Engineer: This site on an ArsR family transcriptional regulator from Bacillales mixes charged side chains, exposed backbone and a few greasy residues. How does a nanobody satisfy them all?

The target sequence is: MENFECRNTEVVLEKFQVVTPIFQALGDENRQQIIMLLLESKQMNVTQITDKMEISRPAVSHHLKILRQAELIVSDRHGKEIFYSIIAGEFLKQVKDLLQAIESNY

The starting nanobody is: QVQLQESGGGLVQAGGSLRLSCKASGIISRIIQTTWYRQAPGKERELVALIFRSGRTRTVDSVKGRFTISRDNVQNTVYLEMNNLKPEDTAVYYCNADLEGEDDDYWGQGTQVTVSS

The two are predicted to dock like this:
């Protein structure tokens, strides 16, 4: 690893790796729609989300799993129901960290 | 399948500390979120703290600064460090695991925490 250019490139690469799952999760129109619904409501369960979408309940559940794996949403069990909500602050911080790393090198 | 077993509960005086443990076994590599919940008598179960597979954590405002969630990946155990305990923290504490690729979650049996004045 080269001292000057490799260290700066390594920091930027690390920040890209942190945000890559976020970009992959948000690169789908259905997942974007789910995010918009959760931004408008504090929390929603799968039935509430499905009622506002043009896809099946299993498809909604699939998209929610992808969003959970990207840590864009949290799940909170209320009895027999699972409610989902956005983790906006963590997403914004990670993207800002990447942008700052890029600006510092370019 | 994942099995969760809580431990570390008990009786403690107000201002005291306890550390709860949630040991996971089974297909633990697919756990994406581990969450501590608590349920006081006559109240609904409520989320207290959670930790993602990445290690990122979140704690509700009512216990922020007093409770800390952490994970030991060698022991496959998630901890809830509870400091400056108050009588209103008295509850059964439950560990919950949310798994990648599954709709259902997994629960432990719960551990009682009793804080006396």
């Amino acid at each position: 690893m080269e001292n000057f250019e490799c260290r700066n490139t390594e920091v930027v690469l690390e920040k890209f790796q942190v945000v890559t799952p976020i970009f992959q999760a948000l690169g789908d129109e259905n997942r974007q729609q789910i995010i918009m619904l959760l931004l408008e409501s504090k929390q929603m369960n799968v039935t509430q989300i499905t009622d506002k979408m043009e896809i099946s309940r299993p498809a909604v559940s699939h998209h929610l799993k992808i969003l959970r794996q990207a840590e864009l949403i949290v799940s909170d069990r209320h009895g027999k129901e699972i409610f989902y909500s956005i983790i906006a602050g963590e997403f914004l911080k990670q993207v800002k960290d990447l942008l700052q790393a890029i600006e510092s090198n370019y | 399948q994942v099995q969760l077993q809580e431990s570390g509960g008990g009786l403690v005086q107000a201002g005291g500390s306890l550390r709860l443990s949630c040991k996971a076994s089974g297909i633990i590599s697919r756990i994406i979120q581990t969450t501590w919940y608590r349920q006081a008598p006559g109240k609904e179960r409520e989320l207290v703290a959670l930790i993602f597979r990445s290690g990122r954590t979140r704690t509700v405002d009512s216990v922020k600064g007093r409770f800390t969630i952490s994970r030991d990946n060698v022991q496959n155990t998630v901890y809830l460090e509870m400091n400056n305990l108050k009588p209103e923290d008295t509850a059964v504490y439950y560990c919950n695991a949310d798994l990648e690729g599954e709709d259902d979650d997994y629960w432990g049996q719960g551990t009682q925490v009793t804080v006396s004045s």

Analyst: It has to pair charges and cover hydrophobic surface without stranding polar groups. Every structure and outcome here is computed, and none is confirmed by experiment. Numbering runs sequentially along each chain, with no antibody scheme.

Engineer: Every swap is in the nanobody. What does Ile32 to Val do in CDR1?

Analyst: Predicted affinity falls. Ile32 rests against target Arg68, and the shorter valine may cover it less well, though this design has no reliable pose to show that.

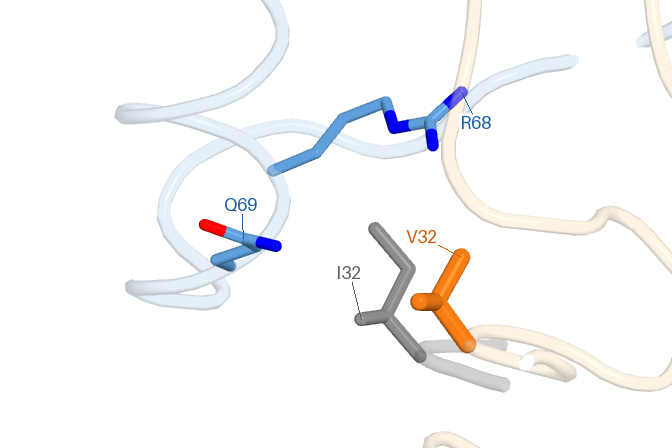
Ile32 to Val near target Arg68 and Gln69, with the old side chain gray, the new one orange and target residues blue. The close-ups each come from a single predicted structure, whose polar contacts are dashed; the description keeps to bonds found in a majority of the models.

Engineer: And Asp98 to Glu with Glu100 to Arg, in CDR3?

Analyst: The modelled interaction gets much weaker. Asp98 normally forms a salt bridge with target Arg68 and a hydrogen bond with Ser75, while Glu100 bonds to target Gln69. A positive charge near Arg68 could be unwelcome, but the pose is uncertain and neither swap is tested alone.

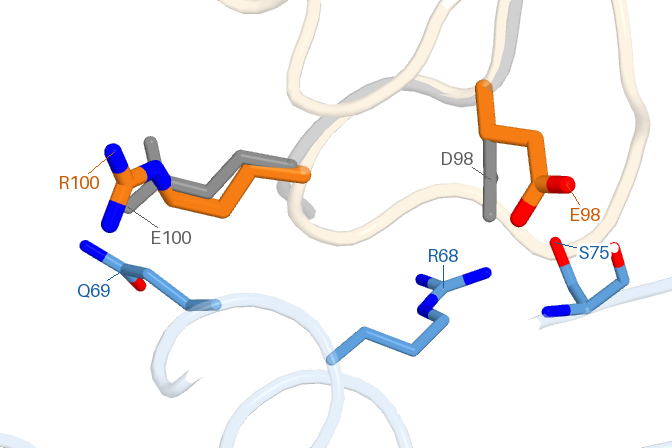
Asp98 to Glu and Glu100 to Arg, laid onto the earlier pose, with target Arg68, Gln69 and Ser75.

Engineer: What about Arg58 to Gln in CDR2?

Analyst: Predicted affinity holds steady. Arginine only grazes target Ile87, and glutamine grazes that and Val74, so little seems at stake. The starting design remains the current lead.

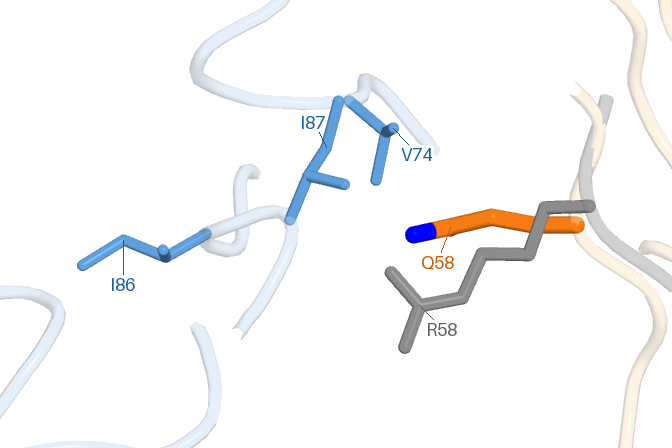
Arg58 to Gln beside target Val74, Ile86 and Ile87.

Engineer: Leu50 to Pro, also in CDR2?

Analyst: The modelled interaction gets stronger, making this the current lead. Both side chains lie against target Val74, but the nanobody's Arg58 gains a hydrogen bond to target Ser85, so the benefit may be indirect.

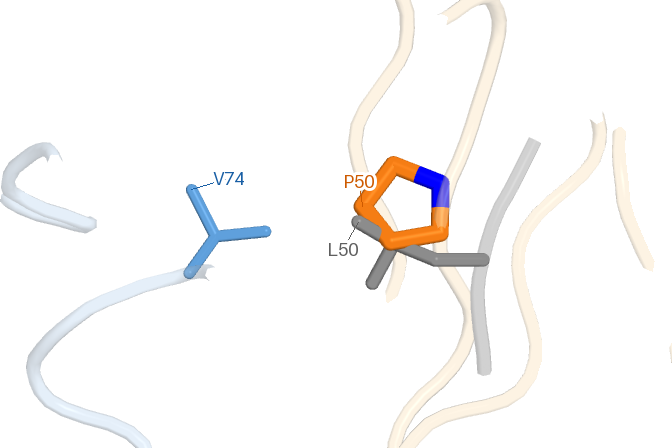
Leu50 to Pro beside target Val74.

Engineer: How does Gln33 to Glu fare in CDR1?

Analyst: Predicted affinity falls sharply, and no dependable pose emerges. Gln33 hydrogen bonds to the backbone of target Ser75. Glutamate has a similar shape but is charged and cannot donate a hydrogen bond, which may explain the loss.

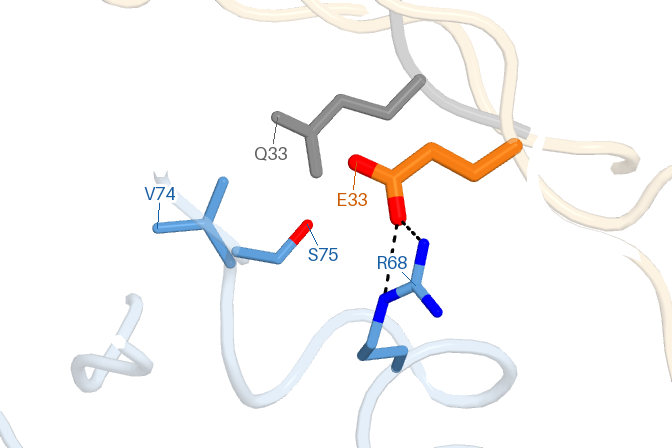
Gln33 to Glu near target Arg68, Val74 and Ser75.

Engineer: Phe52 to Leu together with Arg53 to Lys, in CDR2?

Analyst: Predicted affinity rises a great deal, and both enter the current lead. Leucine touches the same target residues as phenylalanine: Glu71, Val74 and Ile87. Where Arg53 only brushes Glu71, Lys53 bonds to it through its own backbone. The nanobody's Gln33 also settles against target Val74 and Ser75, and its Asp98 pairs with target Arg77. Perhaps the loop seats more closely, though this design cannot divide the credit.

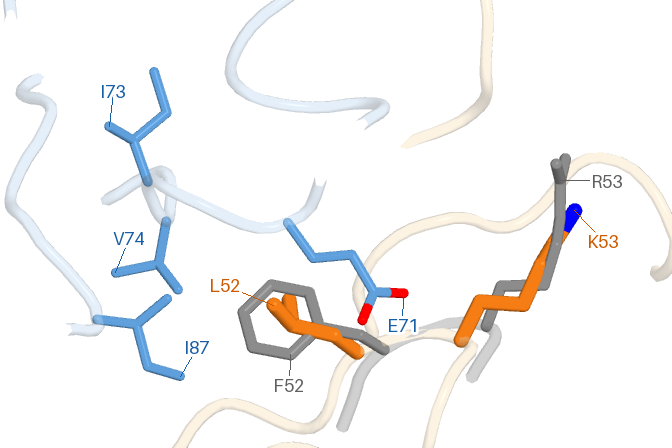
Phe52 to Leu and Arg53 to Lys with target Glu71, Ile73, Val74 and Ile87.

Engineer: What happens with Pro50 to Leu plus Glu100 to Asp?

Analyst: The modelled interaction strengthens, and the current lead takes both. Leu50 keeps the contact with target Val74. Asp100 still leans on target Gln69 and adds a backbone hydrogen bond to it. Neighbouring Gly101 now bonds to target Arg68, and Glu102 reaches target Ser61 and His62, though Gln33 leaves Val74. The shorter acid may help CDR3 settle, but it is not tested separately.

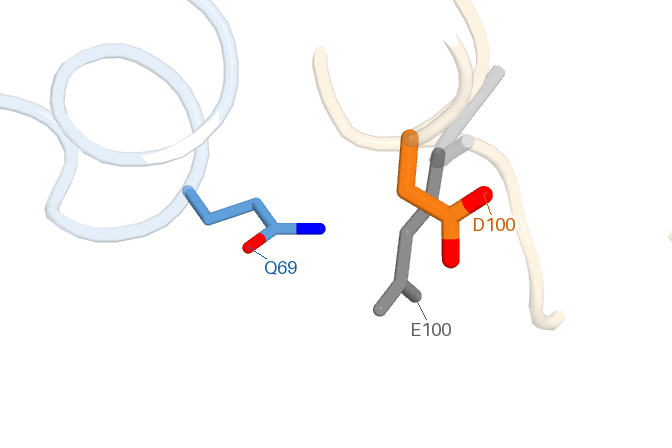
Glu100 to Asp beside target Gln69.

Engineer: Lys53 to Arg, with Glu102 to Tyr in CDR3?

Analyst: Predicted affinity barely moves, so neither is kept. Arg53 makes the same backbone bond to target Glu71. Tyr102 gives up the bond to target His62 but lies against Val46 and Ser61, possibly an even trade.

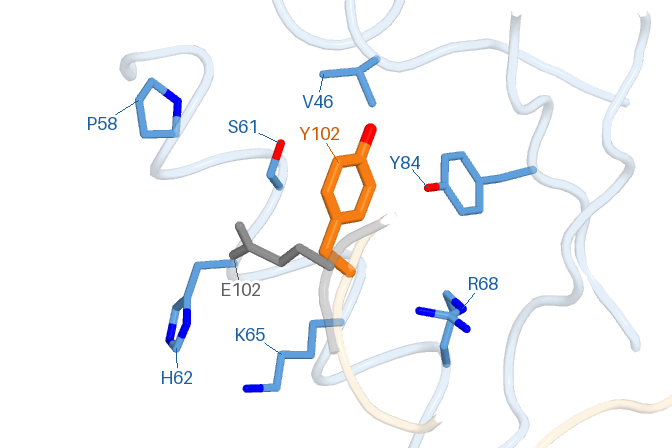
Glu102 to Tyr near target Val46, Ser61 and His62.

Engineer: And Arg58 to Tyr?

Analyst: That weakens the modelled interaction. In the current lead, Arg58 hydrogen bonds to target Ser85 and the backbone of Ile86, while tyrosine finds no lasting contact. In CDR3, Glu102 loses its contacts and Asp103 loses a salt bridge to target Arg77. Position 58 seems to matter more now that it is engaged.

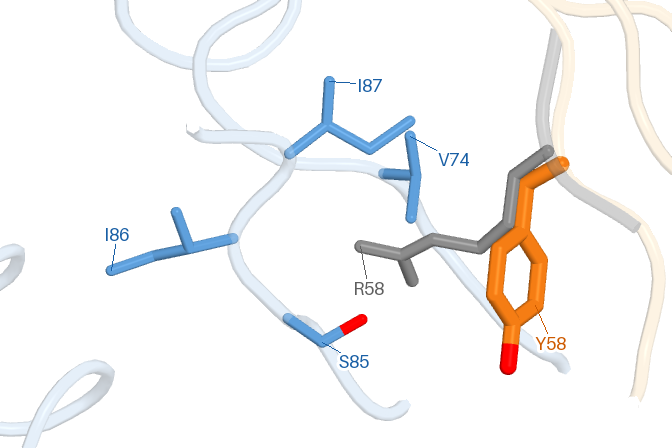
Arg58 to Tyr near target Val74, Ser85, Ile86 and Ile87.

Engineer: What of Ile32 to Gln with Asp98 to Trp?

Analyst: The modelled interaction is about as strong, and the current lead stands. Gln32 stays against target Arg68 and adds a bond to Glu71. Trp98 trades the salt bridge with target Arg77 for packing against Ser75, Arg77 and Ile82. The backbones of Leu99 and Gly101 lose their bonds to target Arg68, while that of Glu102 gains one. Gains and losses may cancel.

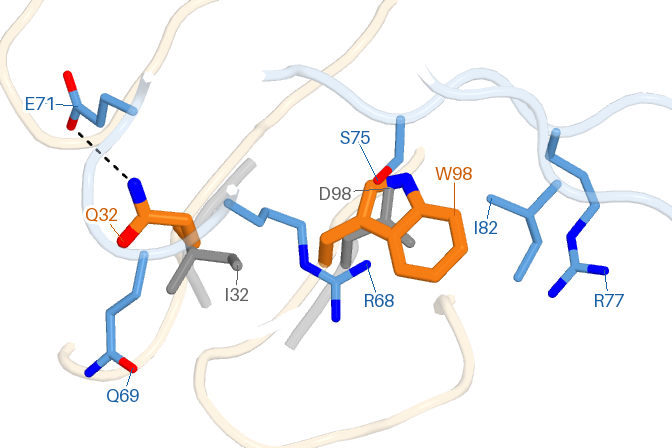
Asp98 to Trp and Ile32 to Gln with target Arg68, Glu71, Ser75, Arg77 and Ile82.

Engineer: Leu52 to Phe combined with Arg58 to Tyr?

Analyst: Predicted affinity drops steeply. Tyr58 again loses arginine's bonds. Phe52 touches the same target residues as leucine, yet Lys53 lets go of target Glu71 and Gln33 no longer nestles against target Ser75. The fall exceeds that with Tyr58 alone, suggesting the ring at 52 carries its own cost.

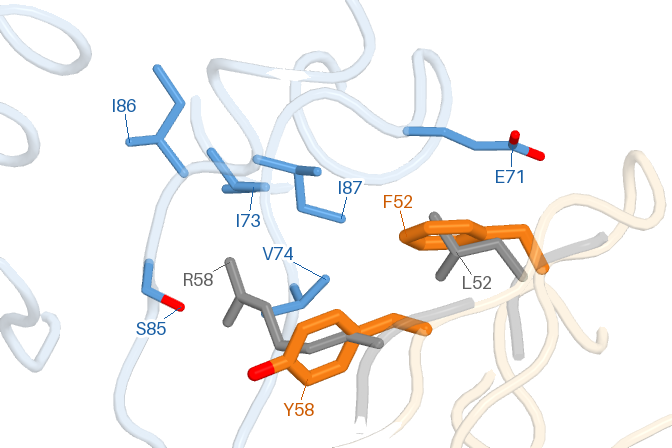
Leu52 to Phe and Arg58 to Tyr with target Glu71, Val74, Ser85, Ile86 and Ile87.

Engineer: In CDR3, Asn96 to Asp and Asp100 to Tyr?

Analyst: The modelled interaction gets weaker. Asp96 turns a glancing contact with target Arg77 into a salt bridge, and Tyr100 still touches and bonds to target Gln69. However, Leu99 and Gly101 lose their backbone bonds to target Arg68. Either swap could be responsible, and the added salt bridge does not ensure a gain.

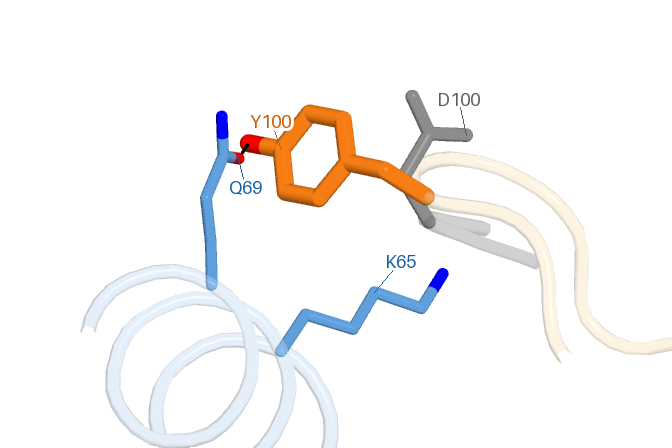
Asp100 to Tyr near target Lys65 and Gln69.

Engineer: Leu52 to Asn alongside Glu102 to Gln?

Analyst: Predicted affinity falls a long way, with no trustworthy pose. Asparagine puts a polar amide where leucine covers target Val74 and Ile87, and glutamine removes a charge near target Ser61 and His62. I suspect the lost hydrophobic cover, but the swaps come together.

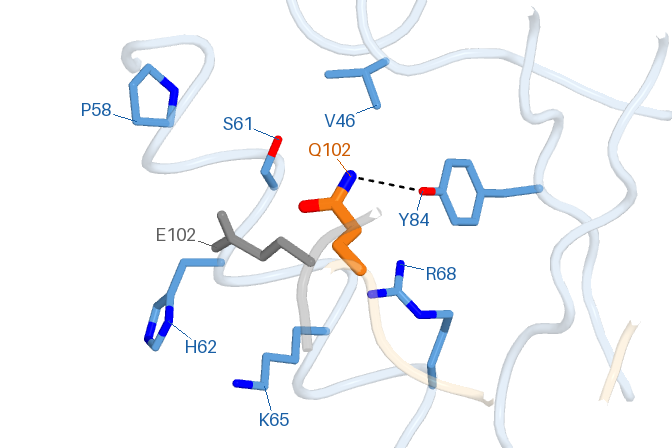
Glu102 to Gln near target Ser61, His62 and Lys65.

Engineer: How about Arg56 to Ser in CDR2, with Asp98 to Glu?

Analyst: Predicted affinity is essentially level, so both are left out. Serine gives up arginine's salt bridge to target Glu71 and its packing on Glu90. The longer Glu98 pairs with both Arg68 and Arg77 on the target and bonds to Ser75, which may compensate.

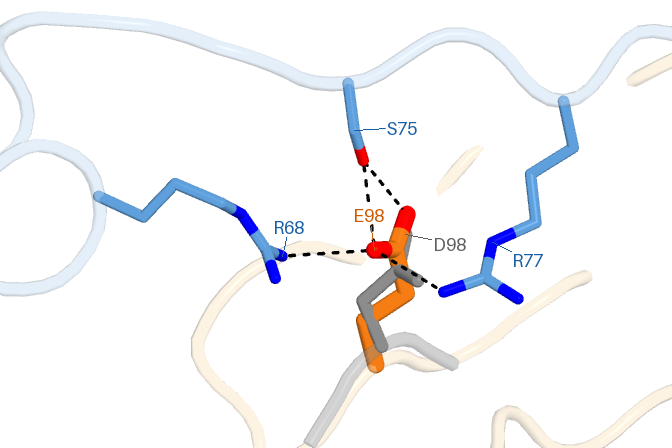
Asp98 to Glu among target Arg68, Ser75 and Arg77.

Engineer: Glu102 to Tyr by itself?

Analyst: The modelled interaction hardly changes, and the current lead stays. Tyrosine leaves target Ser61 and His62 to rest on Lys65, so this position looks tolerant. Since adding Lys53 to Arg also makes little difference, Leu52 probably drives the earlier large gain.

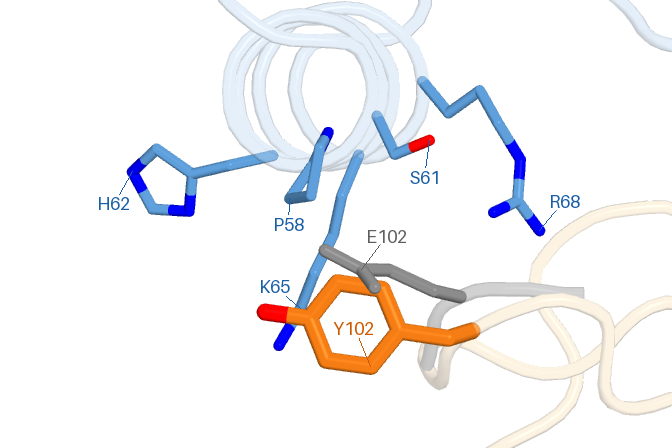
Glu102 to Tyr near target Ser61, His62 and Lys65.

Engineer: And Leu52 to Phe with Ser54 to Lys, in CDR2?

Analyst: The modelled interaction weakens greatly. Lys54 keeps the backbone bond to target Glu71 but loses serine's side-chain bond, and forms no salt bridge. With Phe52, Lys53 again releases target Glu71 and Gln33 loses its packing on target Ser75. That repetition suggests the ring is too bulky, though Lys54 may contribute.

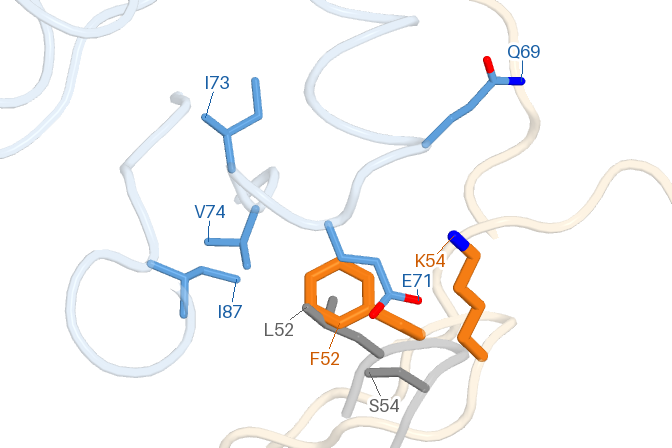
Leu52 to Phe and Ser54 to Lys with target Glu71, Val74 and Ile87.

Engineer: Which design comes out best overall?

Analyst: The one carrying Phe52 to Leu, Arg53 to Lys and Glu100 to Asp, with Leu50 restored. Its predicted affinity is far above the start, and its modelled interface is confident.

Its sequence is: QVQLQESGGGLVQAGGSLRLSCKASGIISRIIQTTWYRQAPGKERELVALILKSGRTRTVDSVKGRFTISRDNVQNTVYLEMNNLKPEDTAVYYCNADLDGEDDDYWGQGTQVTVSS

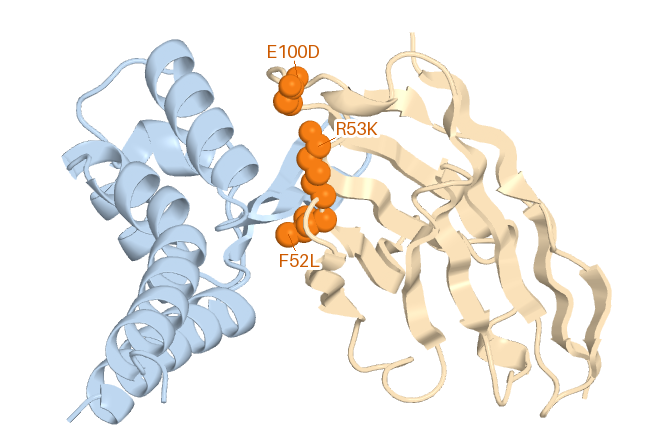
The final complex, with the target pale blue, the nanobody pale orange and side chains that differ from the start as orange spheres.

Engineer: So what does this target want from a binder?

Analyst: The predictions favor compact hydrophobic cover over target Val74 and Ile87, from Leu50 and especially Leu52. Around that, they favor Gln33 on the backbone of target Ser75, Ser54 and Arg56 at target Glu71, and Arg58 reaching target Ser85 and Ile86. In CDR3, the favored design sets Asp100 against target Gln69, backbone bonds against target Arg68, and Asp98, Asp103 and Asp105 around target Arg77, which framework Tyr37 and Trp107 also touch.

Nanobody positions 53 and 102 appear to have some latitude, as do 56 and 98 in the neutral pairs. The predictions argue against valine at 32, glutamate at 33, and tyrosine at 58. On evidence from paired swaps only, they also disfavor phenylalanine or asparagine at 52 and arginine or tyrosine at 100.